# Mutating a minibinder against a Limosilactobacillus protein

The target is an amino acid biosynthesis protein from Limosilactobacillus sp.

Target sequence: MIIHTLGPEQTDSYAAALVYQHQHSVADCQIVLHPSFDALYHHLADYPSDYLLVPAAYRSRAGLSWGDLHYRYLNQLTLVDSLITQLDPLVLVQDPQRARAVVYTHAATADLARQHLPGNVRLELAPSKYLAYQAFRRYGGYALVSQKLVDPTAGVRILQHFPARMLWSVYLIEKQN

Starting binder: RKYMKLFRDFTKEDLYDLLYSLLKQAGLDEEIRKLEFMNYEELKEALDEFIEKYFEPYGEDDF

Here is the predicted structure of the unmutated complex.
């Protein structure tokens, strides 16, 4: 069994693949990591009889939801399983040295950031939580990012934790003629 | 373009280190070799291209 998902090893996708590996097939299950789900969807024909692991929250670069892709690839992917995992918690952090009324976060967590900060705090969207954290480390202010990104020795103040769970789909990649 | 204002005050060295880390994590070792020959504006363009190619603007992104 070969499971394809989003890398690198720091991703929640890899963590979900490890959970699935431990639940179903420990010794003969390999995990292959890719730089984007978009690339995986475009190259499914390269991986016949392998498996795709993708989160229900996924949206493609073109703005396609998990549901849009489920039907687009209905003949190429067979939904065979699902799992729920605990994500690495989101944390709202503050730079105690540099007070700025700006929060860095991803678009998917923007509403959560607005809900937990004063209305005068300006939202700055980043293309990933990793890049949001890098901007925060450079400029100060606030960030809403994954806890694993936060260096515990960096002196950032954790204001709040947000535990979250994610639904993951497991697809069999069909052989194409 | 939309996101490049986040990096407007990054130095050439900051952009190099960020791109090196991103490309290394993505397993794009051949692209890493090109970084050594890029000037500041080329590094900014390379980062913008990486974001456009590999980050999903609307989905959960663990990268």
């Amino acid at each position: 069994m070969i499971i394809h998902t989003l890398g690198p090893e720091q991703t929640d996708s890899y963590a979900a693949a490890l959970v699935y590996q431990h639940q179903h097939s420990v010794a003969d299950c390999q995990i292959v990591l890719h730089p984007s789900f978009d690339a995986l969807y475009h190259h499914l024909a390269d991986y016949p009889s392998d498996y795709l692991l993708v989160p229900a929250a996924y949206r493609s670069r073109a703005g396609l939801s998990w549901g849009d892709l489920h039907y687009r690839y209905l003949n190429q992917l067979t939904l065979v399983d699902s799992l729920i995992t605990q994500l690495d918690p989101l944390v709202l952090v503050q730079d105690p040295q540099r007070a700025r009324a700006v929060v860095y976060t991803h678009a998917a967590t923007a509403d959560l950031a607005r809900q937990h900060l004063p209305g005068n705090v300006r939202l700055e969207l980043a293309p990933s939580k990793y890049l949001a954290y890098q901007a925060f480390r450079r400029y100060g202010g606030y960030a809403l990012v994954s806890q694993k990104l936060v260096d515990p020795t960096a002196g950032v103040r954790i204001l709040q934790h947000f535990p979250a769970r994610m639904l993951w789909s497991v697809y069999l990649i069909e052989k194409q003629n | 373009r939309k996101y490049m204002k986040l990096f407007r005050d990054f130095t050439k060295e900051d952009l190099y280190d960020l791109l090196y880390s991103l490309l290394k994590q993505a397993g794009l070792d051949e692209e890493i070799r090109k970084l050594e020959f890029m000037n500041y504006e080329e590094l900014k363009e390379a980062l913008d291209e990486f974001i456009e190619k590999y980050f999903e603007p609307y989905g959960e992104d663990d990268f």

All structures and binding effects here are computed predictions, not measurements.

## R8L/L22Y

Does R8L/L22Y impair the starting design's binding?

Prediction: Yes, binding is impaired. Binder position 8 still only grazes target Y139. Y22, in helix 2, keeps leucine's packing on target Y130 and adds a backbone hydrogen bond, but binder S21 loses its bond to that tyrosine, and binder Y54 and F63 leave target P35 and P8. The starting design stays.

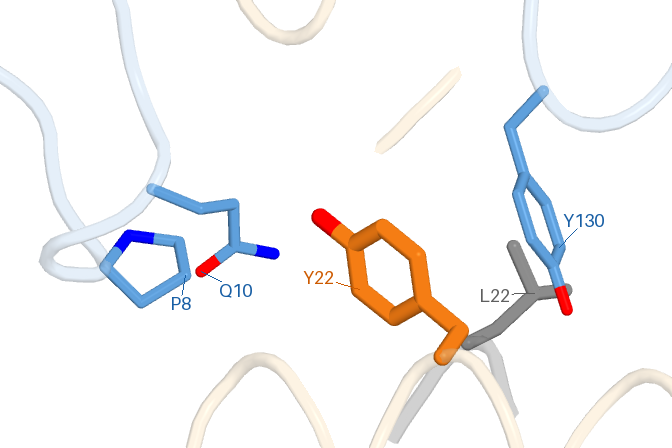
L22Y near target P8, Q10 and Y130, with the old side chain gray, the new orange and target residues blue. Throughout, dashed lines are the polar contacts of just the one model drawn; a bond that most other predictions lack is treated as absent in the text.

## E60D/F63M

Is E60D/F63M a gain, a loss or neutral for binding?

Prediction: Neutral. In the binder's tail, D60 gains hydrogen bonds to target S13 but remains near the like-charged target D12. M63 still packs on target P8 but loses a backbone hydrogen bond with target Y130. These changes may cancel, and neither mutation is kept.

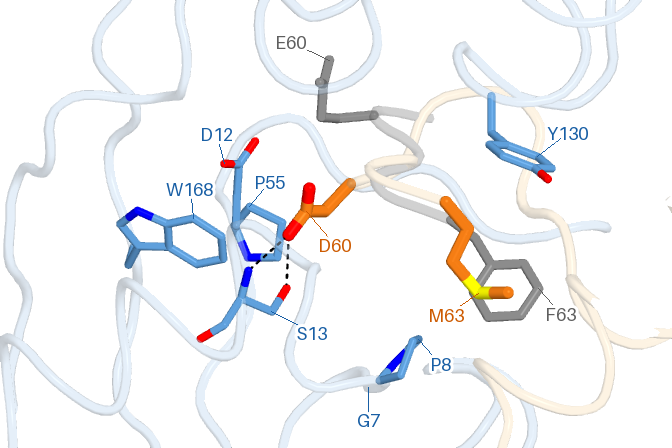
E60D/F63M with target P8, D12, S13 and Y130.

## Y3K/S21T/L22M

Is Y3K/S21T/L22M a stronger binder?

Prediction: No, far weaker, with no reliable pose. Binder Y3, in helix 1, lay against target L125, A126 and P127, while binder S21 and L22 held target Y130. Lysine is probably a poor substitute for a ring on that nonpolar patch.

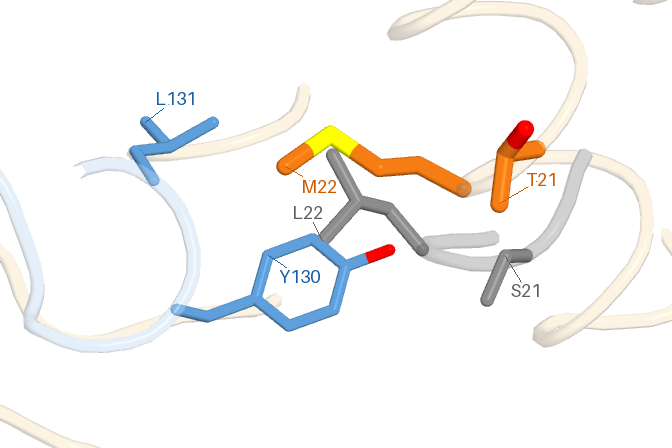
S21T and L22M with target Y130 and L131.

## F7H/F55N/D62R

Does F7H/F55N/D62R impair binding?

Prediction: Yes, severely; the binder cannot be placed with confidence. Both binder phenylalanines covered target L131, and binder D62 formed a salt bridge with target K129. Polar replacements and a reversed charge could each contribute.

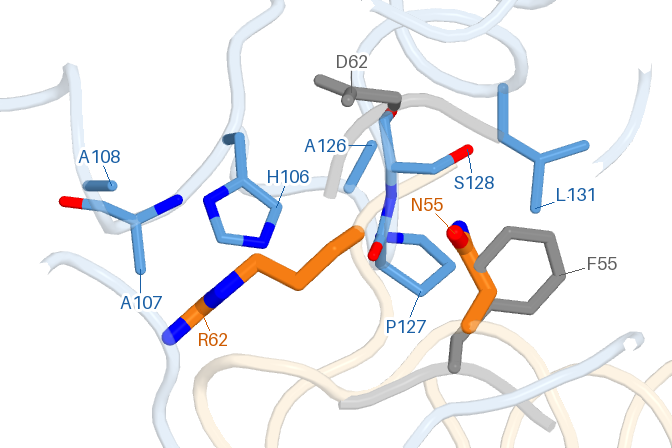
F55N and D62R with target H106, P127, S128 and L131.

## E56V/G59D

Label E56V/G59D as gain, loss or neutral for binding.

Prediction: A large loss, leaving the pose uncertain. In the binder's tail, E56 rested on target Y58 and R61, while G59 only brushed the surface. Valine lacks glutamate's reach and charge, and replacing glycine restricts the backbone; either might matter.

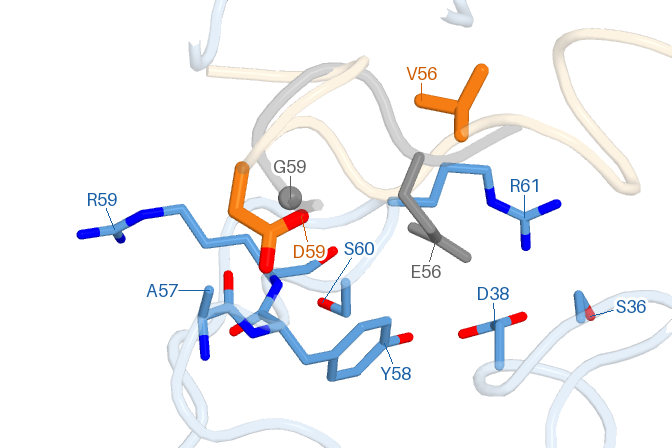
E56V/G59D with target D38, Y58, R59 and R61.

## F7M/Q25N/E52R

Does F7M/Q25N/E52R bind more strongly?

Prediction: No, much more weakly, and no clear pose emerges. Binder F7 loses the ring that covered target L131, and position 52 turns positive near target R61, both plausible costs. Binder Q25 had little contact to lose.

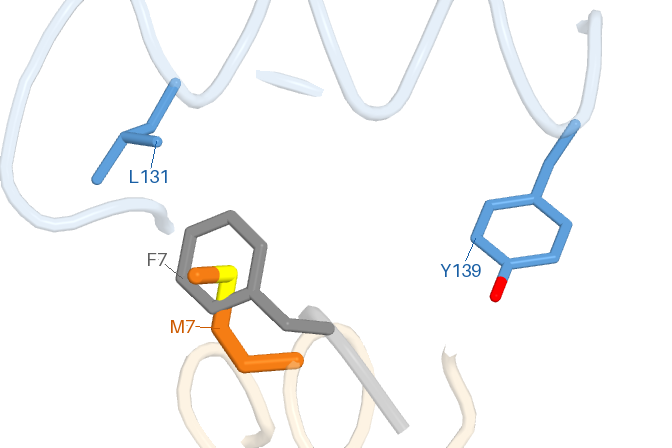
F7M with target L131 and Y139.

## Y3R/L6Q/L22N

Does Y3R/L6Q/L22N weaken binding?

Prediction: Yes, greatly, with no dependable placement. Binder Y3 packed on target L125 to P127, binder L6 on target Y104 and A126, and binder L22 on target Y130. Making all three polar likely sacrifices hydrophobic burial.

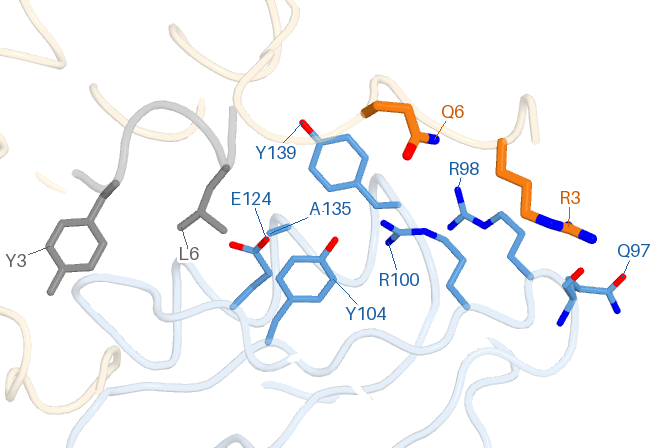
Y3R and L6Q with target Y104, E124 and Y139.

## Q25Y/Y58M/F63P

Is Q25Y/Y58M/F63P a gain, a loss or neutral?

Prediction: A loss of binding. Binder Y25 gains packing on target Q10, but binder M58 hardly reaches target R59, where the tyrosine rested. Binder P63 moves to target P55, giving up backbone hydrogen bonds to target S128 and Y130. Proline's lack of an amide hydrogen may contribute.

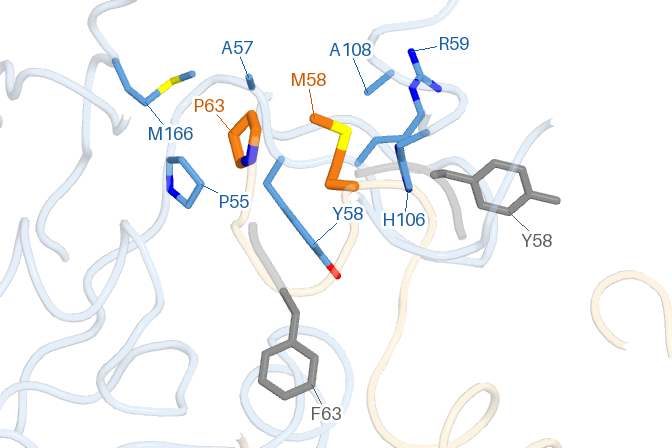
Y58M and F63P with target P55, Y58 and R59.

## F10M/Y54R/E60R

Is F10M/Y54R/E60R a stronger binder?

Prediction: No, far weaker, and its position is unresolved. The binder loses the F10 ring against target R138 and Y139, and the Y54 ring against target P35. R60 might suit target D12, but could also be repelled by target K129.

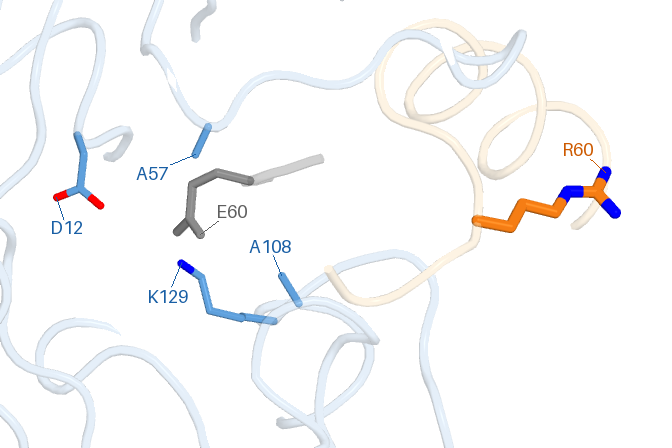
E60R with target D12, A57, A108 and K129.

## L6S/D9Q

Does L6S/D9Q impair binding?

Prediction: Yes, sharply; no trustworthy pose is found. Serine is probably too small and polar to replace binder L6 against target Y104 and A126. Binder D9, in the following loop, contacted target R138 and Y139, so its replacement may also matter.

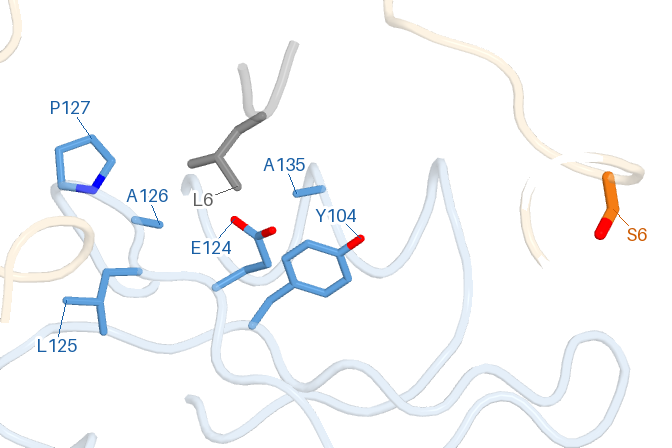
L6S with target Y104, E124 and A126.

## I51F/F63H

Label I51F/F63H as gain, loss or neutral for binding.

Prediction: A large loss, with no settled pose. Binder I51, in helix 4, fitted against target P127 and L131, where phenylalanine may be too bulky. Histidine also makes the binder's last residue, which packed on target P8, more polar.

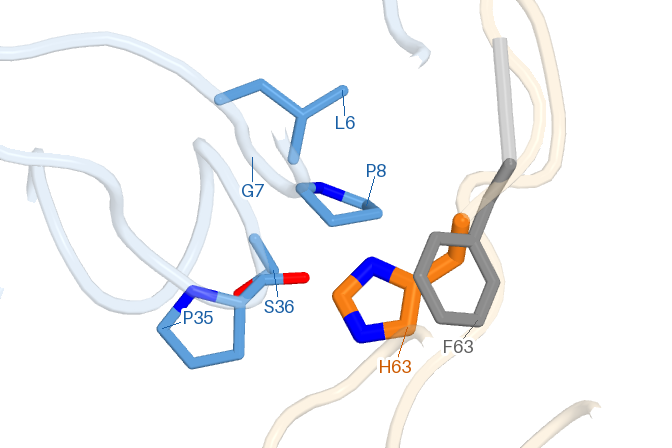
F63H with target G7, P8 and P35.

## I51F/E56L

Does I51F/E56L bind more strongly?

Prediction: No, much more weakly, again without a credible pose. The shared I51F suggests crowding at target P127 and L131. It is never tested alone, however, and E56L removes a negative charge beside target R61. The starting design remains the best so far.

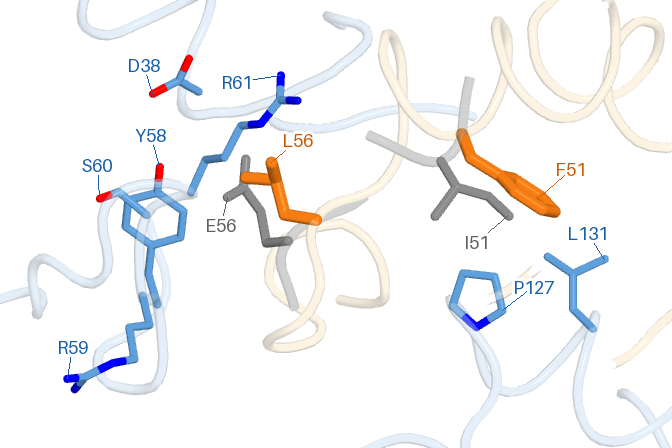
I51F/E56L with target Y58, R61, P127 and L131.

## K5R/D61L

Does K5R/D61L impair binding?

Prediction: No; binding is left about intact. Binder K5 and D61 made only glancing contacts. R5 forms a salt bridge with target E124 but approaches target R122, perhaps offsetting the benefit, and binder L61 packs on target P8. Neither mutation is kept.

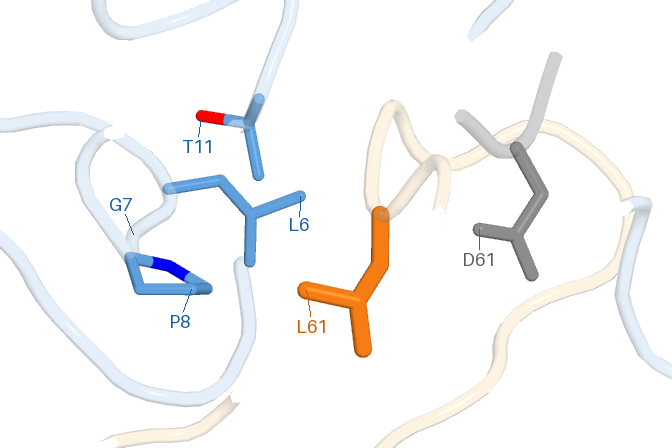
D61L with target L6, P8 and T11.

## Y3W/D9K/E52D

Is Y3W/D9K/E52D a gain, a loss or neutral?

Prediction: A gain in binding. Binder W3 sets a larger ring on target L125, A126 and P127. K9 keeps the backbone hydrogen bond to target R138 and adds one to target Y139. In helix 4, D52 turns a faint contact with target R61 into a salt bridge and a backbone hydrogen bond. Any of these could help, and this mutant becomes the best design so far.

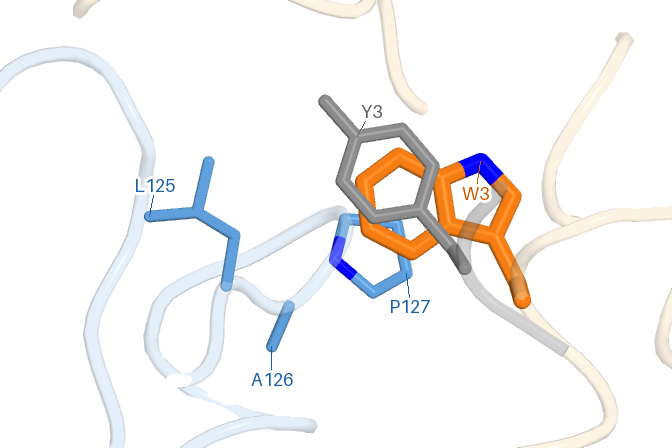
Y3W with target L125, A126 and P127.

## F55P/E60V

Is F55P/E60V a stronger binder than the best design so far?

Prediction: No, it is weaker, and the pose shifts. Binder F55 covered target P127, S128 and L131, whereas proline meets target S36 instead. V60 loses glutamate's packing on target A57 and M166 and its backbone hydrogen bond to target K129. Both anchors seem loosened, and the mutant is dropped.

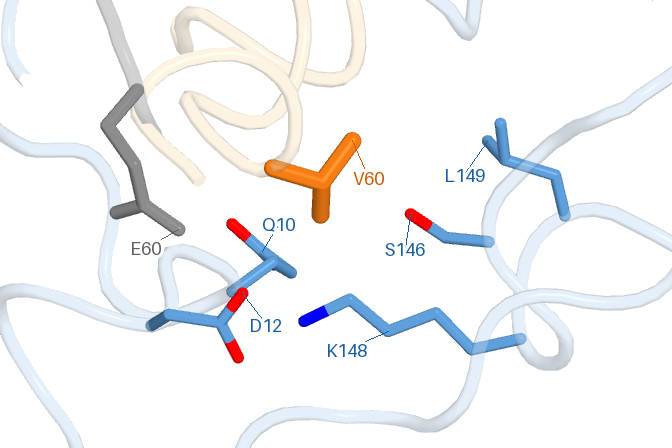
E60V with target Q10, D12 and K148.

## G59N/E60D

Does G59N/E60D impair binding?

Prediction: No, it improves binding. Binder position 59 trades a backbone hydrogen bond to target H106 for packing on target Y58. The shorter D60 leaves the like-charged target D12, packs on target H106 and A108, and forms a salt bridge with target K129. E60D was earlier part of a neutral mutant, so its effect may depend on context. Both mutations join the best design so far.

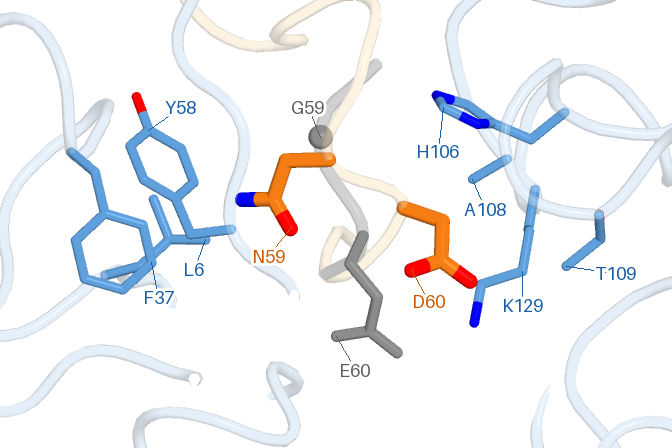
G59N/E60D with target Y58, H106, A108 and K129.

## P57L/N59P

Label P57L/N59P as gain, loss or neutral for binding.

Prediction: A large loss, with a shifted pose. Binder position 57 leaves target R61, and position 59 leaves target Y58 without finding a steady partner. Binder Y54 also comes off target P35. Moving the proline probably reshapes the tail, and the mutant is set aside.

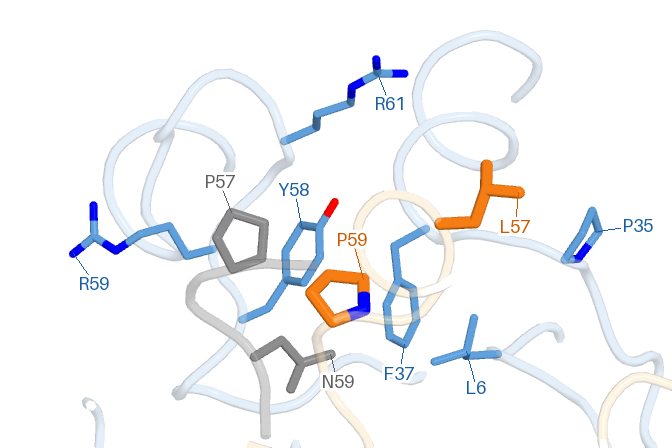
P57L/N59P with target P35, Y58 and R61.

## F10L/Y54L

Is F10L/Y54L a stronger binder?

Prediction: No, far weaker, with no convincing pose. Binder F10 lay on target R138 and Y139, and binder Y54 on target P35. Leucine is hydrophobic but lacks a flat face, so a ring may be needed at one or both positions.

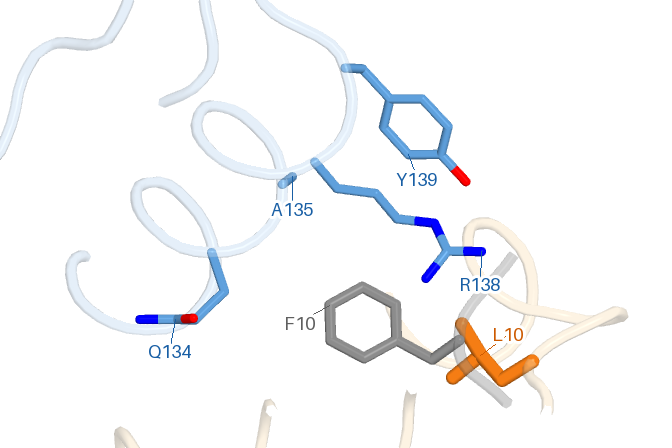
F10L with target A135, R138 and Y139.

## Q25T/A26Y

Does Q25T/A26Y impair binding?

Prediction: No, it improves binding. In binder helix 2, Q25 only skimmed the target and A26 had no steady contact. Now T25 packs on target P8 and Q10, and Y26 on target P8. This apparently outweighs binder F63 leaving that proline and binder S21 losing its hydrogen bond to target Y130. Both mutations are kept.

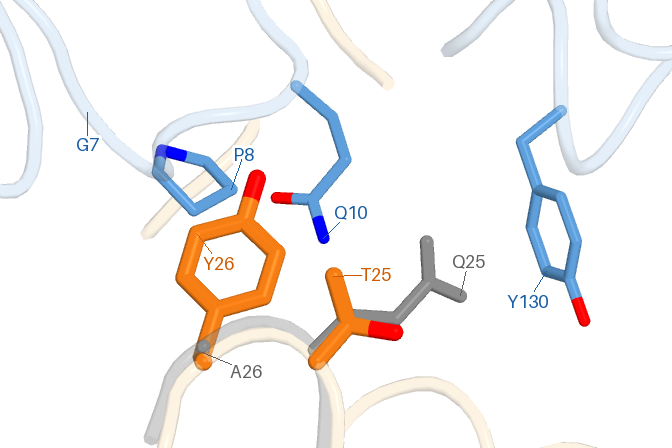
Q25T/A26Y with target P8, Q10 and Y130.

## The final design

The best design overall carries Y3W/D9K/Q25T/A26Y/E52D/G59N/E60D. It has a confidently modelled interface and is predicted to bind far better than the start.

Final binder: RKWMKLFRKFTKEDLYDLLYSLLKTYGLDEEIRKLEFMNYEELKEALDEFIDKYFEPYNDDDF

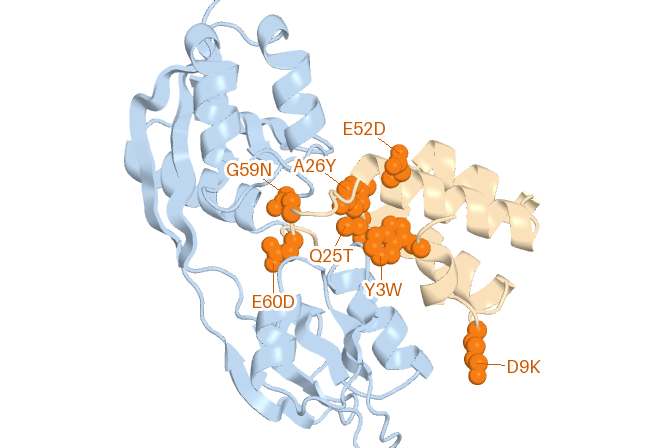
The final complex, target pale blue and binder pale orange, with mutated side chains as orange spheres.

## What this target wants

The predictions favor hydrophobic coverage of target L125 to L131: a large aromatic at binder position 3, leucines at 6, 18 and 22, phenylalanines at 7 and 55, and isoleucine at 51. They also favor rings at binder 10, against target R138 and Y139, at 54, against target P35, and at 26, beside T25 on target P8.

Around this core, the favored design places aspartates at binder 14, 52 and 60, near target R138, R61 and K129 respectively. Its tail keeps E56, P57 and Y58 and adds N59. The hydrogen bond from binder S21 appears dispensable.

The predictions disfavor polar replacements in the hydrophobic patch, extra bulk at binder 51, arginine in place of the acids at 52, 60 and 62, and new prolines in the tail. Because every mutant combines mutations, these single-position preferences remain inferences.